The nanobody covers a patch of a DUF2513 domain-containing protein from Burkholderiales, where acidic side chains on two helices lie beside a small hydrophobic surface and a long loop. Every effect on binding described here, like every structure, comes from computation rather than experiment.

Target sequence: MKRDWDTIRSVLEEIEGLGEQQFQGAQYSYGQDTPPDETERVRHLLLLRDAGFIQGVRFDSLGGPGIASPELTWEGHELLDIIRSKTVWTKVKSMAKDKGLELSLDAVKALGKVALDQVIGGIA

Starting nanobody: EVQLQASGGGLVQAGGSLRLSCAASRSISDFIKLGWYRQAPGKQRELVASIFDDGTLKYPDSVKGRFAISRDNAENTVYLQMNSLKPEDTAVYYCNTRYPGGKHFWGQGTQVTVSS

This is the structural model for those sequences.
């Protein structure tokens, strides 16, 4: 599975937006009914869970793995703040390009901290 | 629970146009994604158009520039405008709505047949 940062942003935003009722009933899985493009979203969701950005109960279904009652961890909120901010995200991508770095989760976290400090550094 | 009714399929010659409609039994105003999918005999179902709650539209390269998804929230209806149809577009077309929390619902299919 290849990481897609637009998908990661969209997934984190969806999980952030779940209300109380939606959270308690939320299940994301590969199912026989699952639209084919949603399979990739569930793979990203599970990746983000395994990486510590989303917490939730992993389960197996007939069509594959899934997650129940997902919610963002603190680190998940921080990652989302980096990648949904046009200013910060643009700086992260530029810095990665200038340094010849791939946009791994570790690289984005590290560059995001630097980019955020530069954006808000004039306040301190 | 959402029931979806897809219509507007038929036989059309290559180069022609069709407009598919998918009427929902309740509001589509709180969706995450509305989508059209197709399945040709012996093939797996594939996405052909989607519209997200933020207005983002997505199309695979095979239909980009020829197909357009739209919606009418007041009528609870999703549309697929298909132009410059090719024999390769022959399939059963399905609509799908996805809501928060991983919920999604399929409509009954409508047959589209494009003759050369």
């Amino acid at each position: 599975m290849k990481r897609d940062w637009d998908t990661i942003r969209s997934v984190l935003e969806e999980i952030e937006g779940l209300g109380e009722q939606q959270f308690q009933g939320a299940q994301y899985s590969y199912g026989q009914d699952t639209p084919p493009d949603e399979t990739e979203r569930v793979r990203h969701l599970l990746l983000l869970r395994d990486a510590g950005f989303i917490q939730g109960v992993r389960f197996d279904s007939l069509g594959g793995p899934g997650i129940a009652s997902p919610e963002l961890t603190w680190e998940g909120h921080e990652l989302l703040d980096i990648i949904r901010s046009k200013t910060v995200w643009t700086k992260v991508k530029s810095m990665a390009k200038d340094k010849g770095l791939e946009l791994s989760l570790d690289a984005v976290k590290a560059l995001g901290k630097v980019a955020l400090d530069q954006v808000i550094g004039g306040i301190a | 629970e959402v029931q979806l009714q897809a219509s507007g399929g038929g036989l059309v010659q290559a180069g022609g146009s069709l407009r598919l409609s998918c009427a929902a039994s309740r509001s589509i105003s709180d969706f995450i994604k509305l989508g059209w999918y197709r399945q040709a005999p012996g093939k797996q179902r594939e996405l052909v158009a989607s519209i997200f709650d933020d207005g983002t539209l997505k199309y695979p390269d095979s239909v980009k520039g020829r197909f357009a998804i739209s919606r009418d929230n007041a009528e609870n209806t999703v549309y697929l405008q298909m132009n410059s149809l090719k024999p390769e577009d022959t399939a059963v077309y399905y609509c799908n709505t996805r809501y928060p929390g991983g919920k999604h619902f399929w409509g009954q299919g409508t047959q589209v047949t494009v003759s050369s």

Residues are numbered sequentially along each chain, not by an antibody scheme. At the start, the binder's Lys33 and Arg98 meet the target's acids, Glu14, Asp37 and Glu38. Its CDR3 runs past target Gln27 and Tyr28, while its Tyr37, His104 and Trp106 gather around the target stretch from Asp33 to Asp37. Changes are always in the binder, and the residues they contact belong to the target. Each mutant is compared with the parent sequence, the best design up to that point.

The first mutant changes Pro100 to Leu, Gly101 to Asp and Gly102 to Val, all in CDR3. Pro100 rests on Gln22, the Gly101 backbone hydrogen-bonds to Gln27 and Tyr28, and Gly102 grazes Glu14, Gln27 and Tyr28. This variant is predicted to lose affinity. Leu100 reaches Leu18 and Phe23, and Val102 lies against Tyr28, but Asp101 holds no steady contact. The lost backbone bonds probably outweigh the added packing.

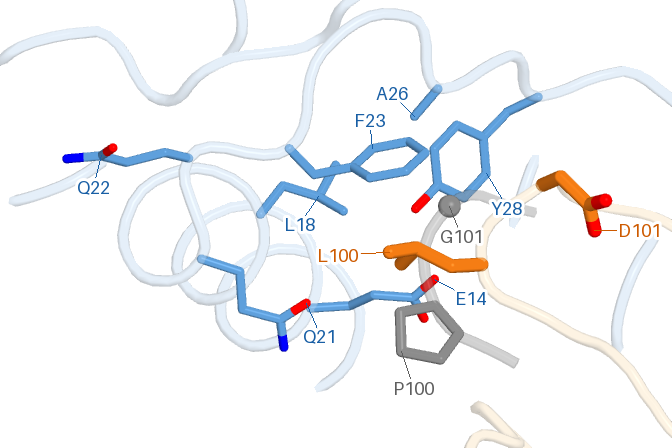
Pro100 to Leu and Gly101 to Asp, with old side chains gray, new ones orange and target residues, including Leu18, Phe23 and Tyr28, blue. Dashes in these pictures mark polar contacts in a single prediction; the text goes by what most predictions agree on, which may be fewer bonds.

Next come Asn96 to Arg, at a CDR3 position that only brushes Pro35, and Gly101 to Tyr, where the backbone meets the target loop. With these changes, the modelled binder may well bind far less avidly. No reliable pose emerges, so neither change can be singled out, though a ring may be hard to fit at 101.

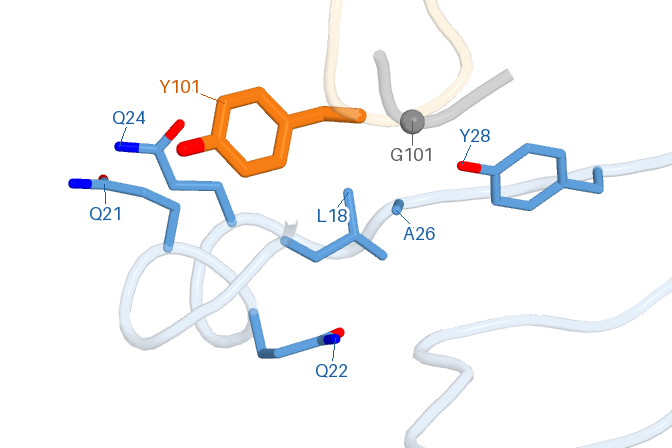
Gly101 to Tyr, with target Gln21, Gln22 and Tyr28.

Arg98, in CDR3, forms salt bridges with Glu14 and Glu38 while lying near the like-charged Arg41. Should Arg98 to Asn be made along with Gly101 to Leu, recognition is predicted to deteriorate sharply. The binder finds no settled position, perhaps because charge pairing and loop contacts are disturbed together.

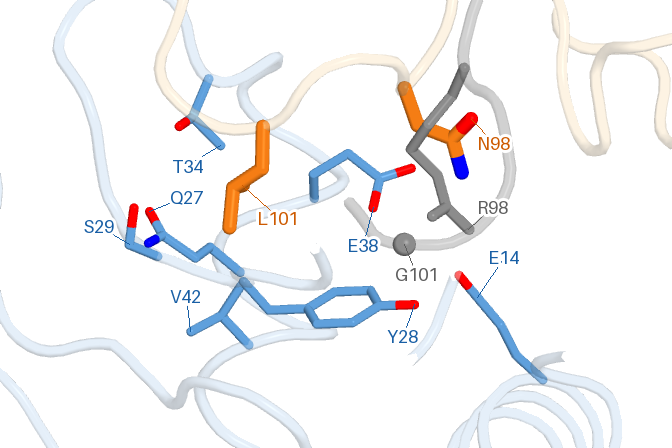
Gly101 to Leu and Arg98 to Asn, laid onto the parent's pose, with target Glu14, Tyr28 and Glu38.

Another mutant combines Arg98 to Pro, Pro100 to Thr and Gly102 to Ser, replacing residues that contact the acids, Gln22 and, faintly, the target loop. It is expected to lose much of its affinity. Its placement is uncertain; proline lacks both a charge and a backbone NH, and may distort the base of CDR3.

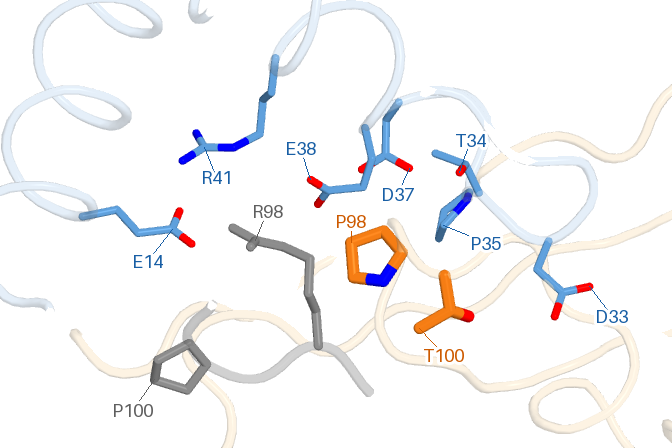
Arg98 to Pro and Pro100 to Thr, laid onto the parent's pose, with target Glu14, Glu38 and Arg41.

Asn96 to Arg is then paired with Pro100 to Ile and Gly102 to Phe. Of the old residues, only Pro100 makes more than a glancing contact, with Gln22. Here the computed binding is far weaker, and no dependable pose appears. Arg96 is common to this mutant and an earlier large loss, which makes it a suspect, though it is not tested alone.

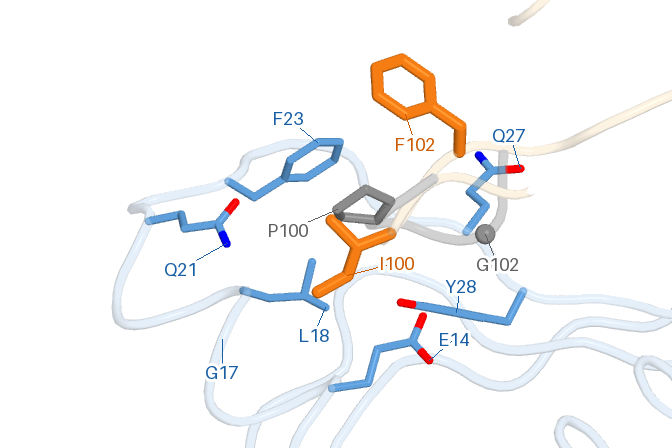
Pro100 to Ile and Gly102 to Phe, with target Leu18, Phe23 and Tyr28.

Lys33, in CDR1, forms salt bridges with Asp37 and Glu38. Should Lys33 to Leu be made with Arg98 to Lys and Gly102 to Thr, modelled recognition deteriorates severely. The complex cannot be placed with confidence. Leucine offers the acids no charge, and lysine may be too short to span Glu14 and Glu38 as arginine does.

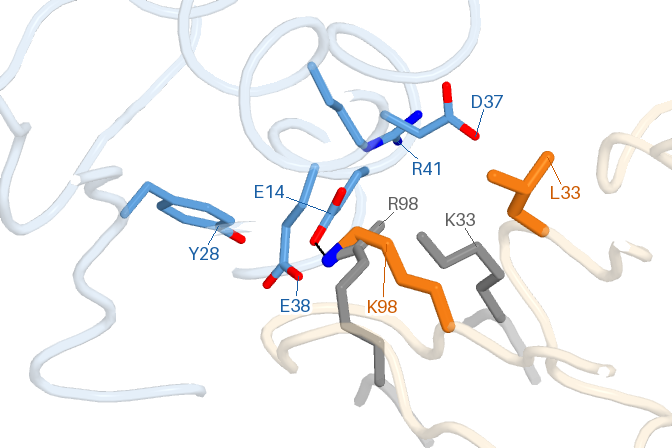
Arg98 to Lys and Lys33 to Leu, with target Glu14, Asp37 and Glu38.

Lys33 to Arg keeps the charge facing Asp37 and Glu38, and comes with Leu57 to Thr, at a CDR2 position with no steady contact. This variant is predicted to lose affinity. Arg33 makes the same salt bridges and Thr57 stays clear of the target, so the contacts do not explain the loss.

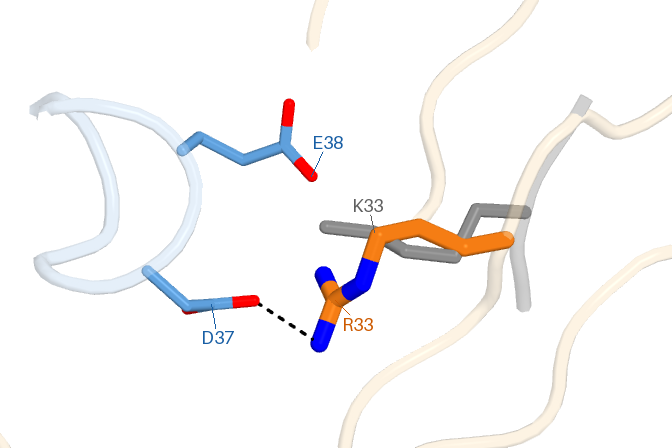
Lys33 to Arg, with target Asp37 and Glu38.

Lys33 to Arg also appears alongside Pro100 to Arg and His104 to Gln. Pro100 lies on Gln22, while His104, in CDR3, packs against target Asp33 and Pro35 and hydrogen-bonds to the Asp33 backbone. With these, the binder is expected to bind less avidly. Arg33 keeps the salt bridges, Arg100 reaches Gln21 and Phe23, and Gln104 turns to Glu38. The new contacts apparently fail to repay the loss of the histidine's hold, the Gly101 bond to Tyr28 and the Tyr37 packing on Pro36.

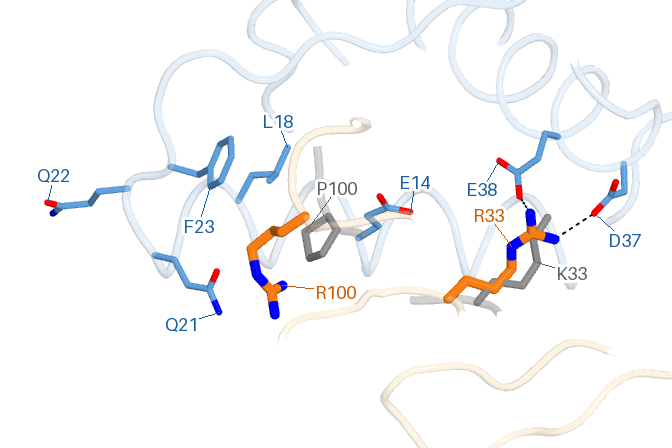
Pro100 to Arg and Lys33 to Arg, with target Gln21, Phe23, Asp37 and Glu38.

Ile32, in CDR1, barely reaches Glu14. Should Ile32 to Tyr be made with Pro100 to Met and Gly101 to Arg, beside Gln22 and the target loop, recognition is predicted to fall steeply. There is no trustworthy pose to inspect, but every replacement of Gly101 so far accompanies a loss, suggesting a need for glycine's small size or flexibility.

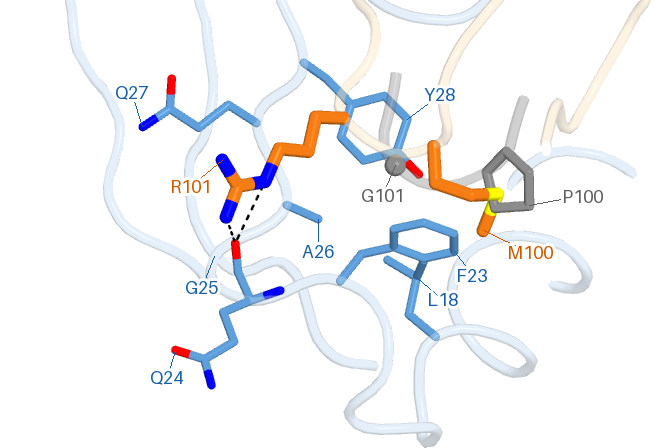
Gly101 to Arg and Pro100 to Met, with target Phe23, Gln27 and Tyr28.

Arg98 to Met and Gly102 to Tyr alter the link to Glu14 and Glu38 and a light contact with the target loop. The variant is expected to lose a great deal of affinity. Its pose is unresolved; methionine has much of arginine's length but no charge, and apparently nothing here compensates.

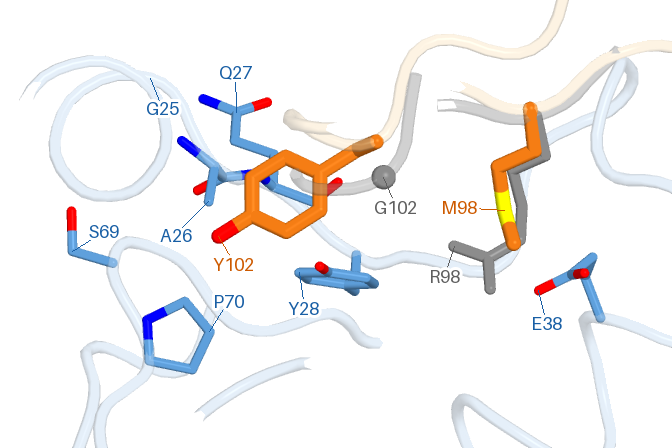
Arg98 to Met and Gly102 to Tyr, laid onto the parent's pose, with target Gln27, Tyr28 and Glu38.

Lys33 to His and Arg98 to Lys change both residues that pair with the target's acids. With them, the modelled binder may well bind far less avidly. No convincing complex forms, plausibly because histidine is mostly neutral and both replacements have a shorter reach.

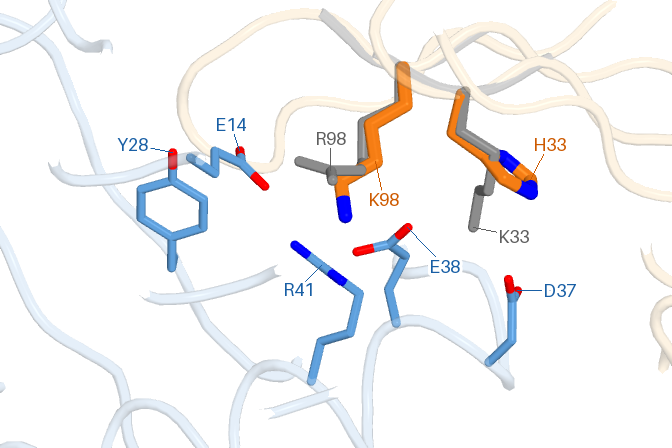
Arg98 to Lys and Lys33 to His, laid onto the parent's pose, with target Glu14, Asp37 and Glu38.

Should Arg98 to Tyr be made at the Glu14 and Glu38 salt bridges, with Gly102 to Lys beside the target loop, computed recognition deteriorates greatly. Again the pose is unreliable. A positive charge at 102 does not appear to stand in for the one removed from 98.

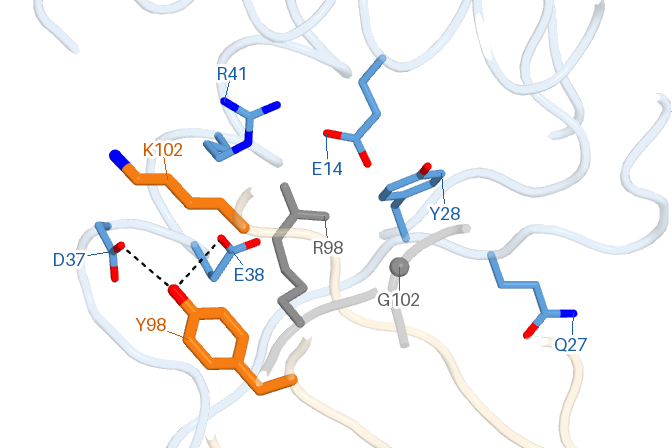
Arg98 to Tyr and Gly102 to Lys, with target Glu14, Tyr28 and Glu38.

Asn96 to Tyr and Arg98 to Thr replace a faint contact with Pro35 and the salt bridges to Glu14 and Glu38. This variant is predicted to gain affinity, and becomes the parent sequence. Tyr96 packs on Glu38, which Thr98 only skims, and Ile32 settles against Glu14. Binder Asp54 comes near the like-charged Glu13, and some contacts with target Asp33, Pro35 and Pro36 lapse. Since other mutants lacking Arg98 fare badly, the new ring is the likelier source of the gain, although it is not isolated.

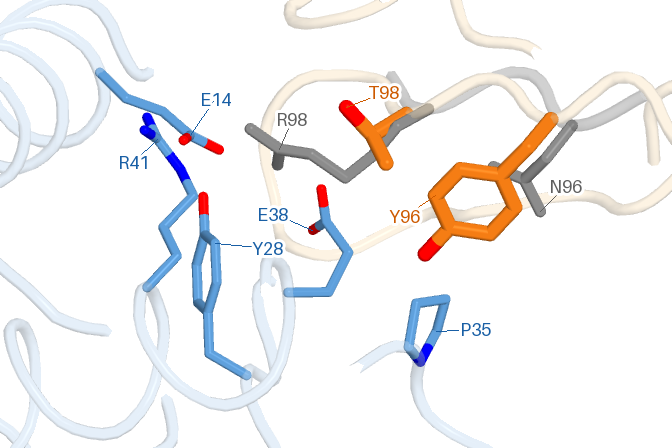
Arg98 to Thr and Asn96 to Tyr, with target Glu14, Pro35 and Glu38.

The next mutant changes Tyr99 to Thr, Gly101 to Ser and Gly102 to Asp. In this parent, Tyr99 grazes Glu14 and the glycine backbones hydrogen-bond to Gln27 and Tyr28. With these changes, the binder is expected to bind much less avidly. It has no clear pose. Even serine may be too much at 101, and aspartate brings negative charge toward an acidic surface.

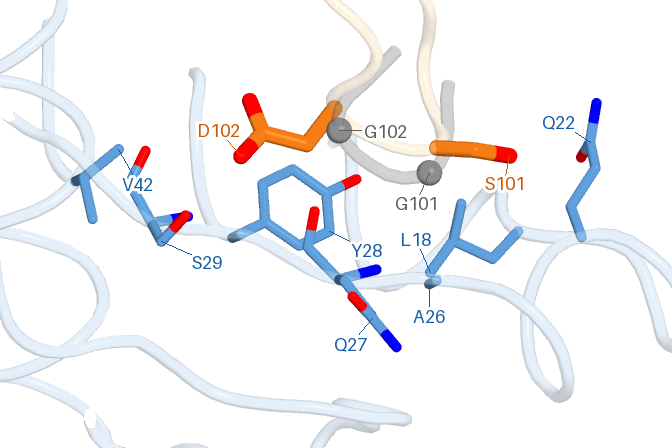
Gly102 to Asp and Gly101 to Ser, laid onto the parent's pose, with target Gln27, Tyr28 and Ser29.

Ile32 now packs on Glu14, and the Gly102 backbone bonds to Tyr28. Should Ile32 to Tyr and Gly102 to Ser be made, recognition is predicted to deteriorate sharply. No credible pose is available to explain why. This parent, lacking the salt bridges from 98, may tolerate little disturbance of its other contacts.

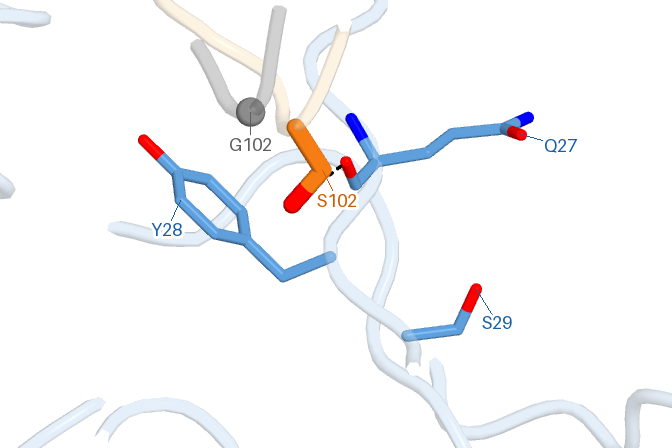
Gly102 to Ser, with target Gln27, Tyr28 and Ser29.

Asp54 to Arg reverses a CDR2 charge that pairs with Arg9 and lies near Glu13, while Tyr96 to Ser replaces the ring on Glu38. The variant is expected to lose much of its affinity. Arg54 packs on Glu13 and forms salt bridges with Glu16 and Glu20, but approaches Arg84. Pro100 gains Phe23, Ser96 makes no lasting contact, and Gly102 loses its bond to Tyr28. The result fits an important role for Tyr96, though the charge reversal may contribute.

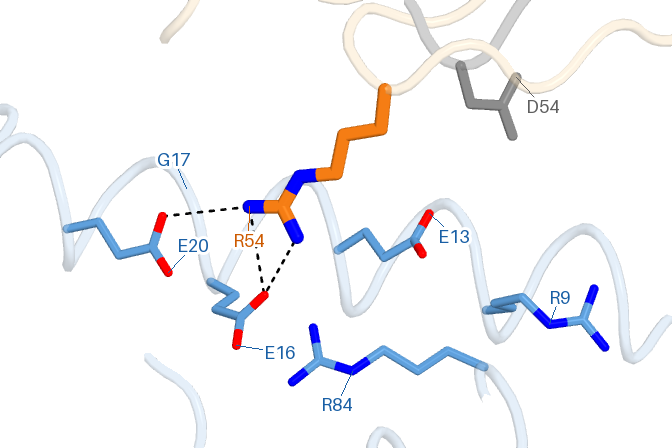
Asp54 to Arg, with target Arg9, Glu13, Glu16, Glu20 and Arg84.

Thr98 to Arg, Pro100 to Val and Gly102 to Ser replace residues that skim Glu38, rest on Gln22 and bond to Tyr28, respectively. With these, the modelled binder may well bind more avidly, and the mutant becomes the parent sequence. Arg98 regains Glu14 and Glu38, now with Tyr96 present, and Val100 packs on Leu18. Ser102 takes over the Gln27 backbone bond from Gly101, lies against Tyr28 and hydrogen-bonds to the Ser29 backbone. Lys33 and His104 also add contacts with Glu38 and target Asp33. Serine at 102 accompanies losses earlier, so its value probably depends on its neighbors.

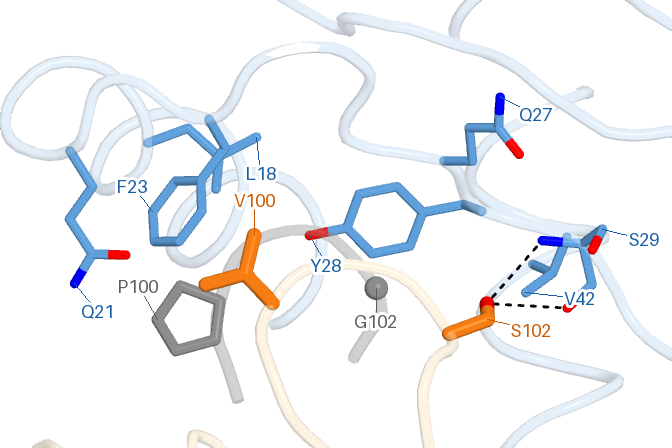
Gly102 to Ser and Pro100 to Val, with target Leu18, Gln27, Tyr28 and Ser29.

Ile32 once more only brushes Glu14, and Phe52, in CDR2, barely reaches Arg41. Should Ile32 to Tyr and Phe52 to Ile be made, recognition is predicted to improve, and both are carried forward. Tyr32 packs on Glu14 and Ile52 makes no steady contact, while Lys33 and Leu47 lose packing on Glu38 and Asp37. The ring may help in this setting, unlike in earlier mutants, but shedding Phe52 could also matter.

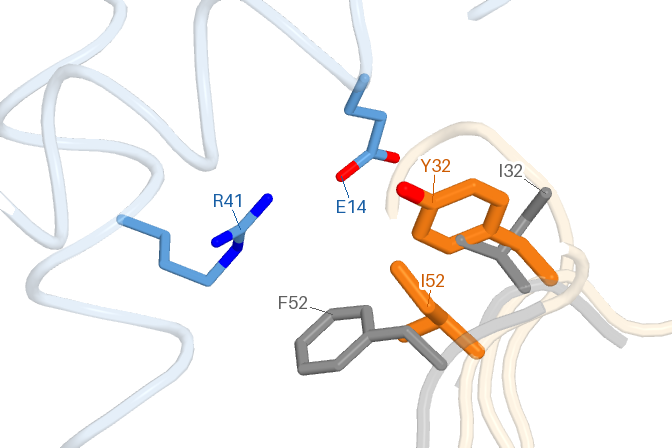
Ile32 to Tyr and Phe52 to Ile, with target Glu14 and Arg41.

Asp53 to Ser, Val100 to Met and Ser102 to Tyr come next. Asp53, in CDR2, grazes Gln21; Val100 now covers Leu18 and Phe23; and Ser102 engages Gln27, Tyr28 and Ser29. This variant is expected to keep about the parent's affinity, and is not adopted. Ser53 has no stable contact, Met100 extends to Gly17 and Gln21, and Tyr102 keeps the Gln27 backbone bond and packs on Gln27 and Tyr28, but loses Ser29. Wider packing may simply offset the lost hydrogen bond.

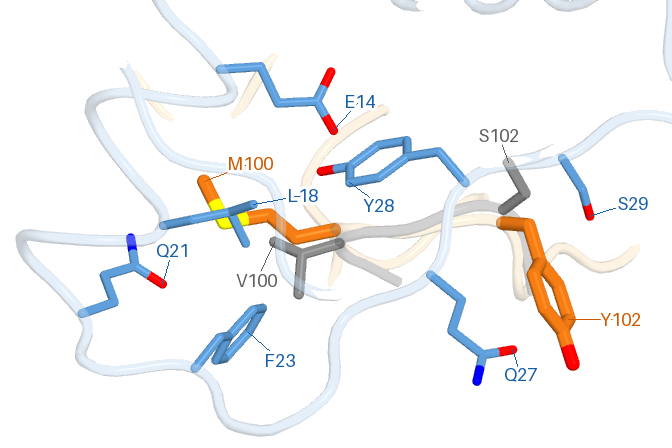
Val100 to Met and Ser102 to Tyr, with target Leu18, Phe23, Gln27 and Tyr28.

The best design overall carries Ile32 to Tyr, Phe52 to Ile, Asn96 to Tyr, Pro100 to Val and Gly102 to Ser, with Arg98 restored. It is predicted to bind far better than the starting nanobody, through a confidently modelled interface.

Final sequence: EVQLQASGGGLVQAGGSLRLSCAASRSISDFYKLGWYRQAPGKQRELVASIIDDGTLKYPDSVKGRFAISRDNAENTVYLQMNSLKPEDTAVYYCYTRYVGSKHFWGQGTQVTVSS

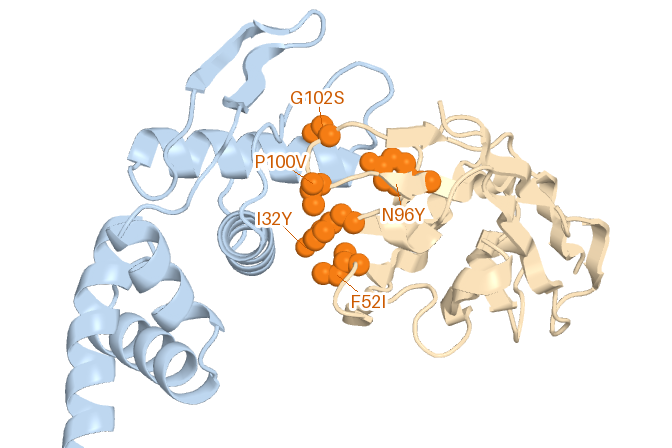
The final complex, with the target pale blue, the binder pale orange and side chains that differ from the start as orange spheres.

The predictions favor a binder that meets the target's acids with both charge and packing: Lys33 against Asp37 and Glu38, Arg98 between Glu14 and Glu38, and Tyr96 over Pro35 and Glu38. In that setting, Tyr32 fits against Glu14. The Leu18 and Phe23 patch suits a hydrophobic side chain at 100, with valine apparently sufficient. The target loop from Gln27 to Ser29 is held largely through backbone hydrogen bonds, with glycine at 101 and serine at 102, where tyrosine also seems tolerated. Binder Tyr37, His104 and Trp106 complete the interface around target Asp33, Pro35 and Asp37.

The predictions disfavor replacing Gly101 or Lys33, putting arginine or serine at 96, and giving up Arg98 without Tyr96 in place. All of these lessons come from combined changes, and positions 32 and 102 show that a residue found in a poor mutant can still belong in a better design.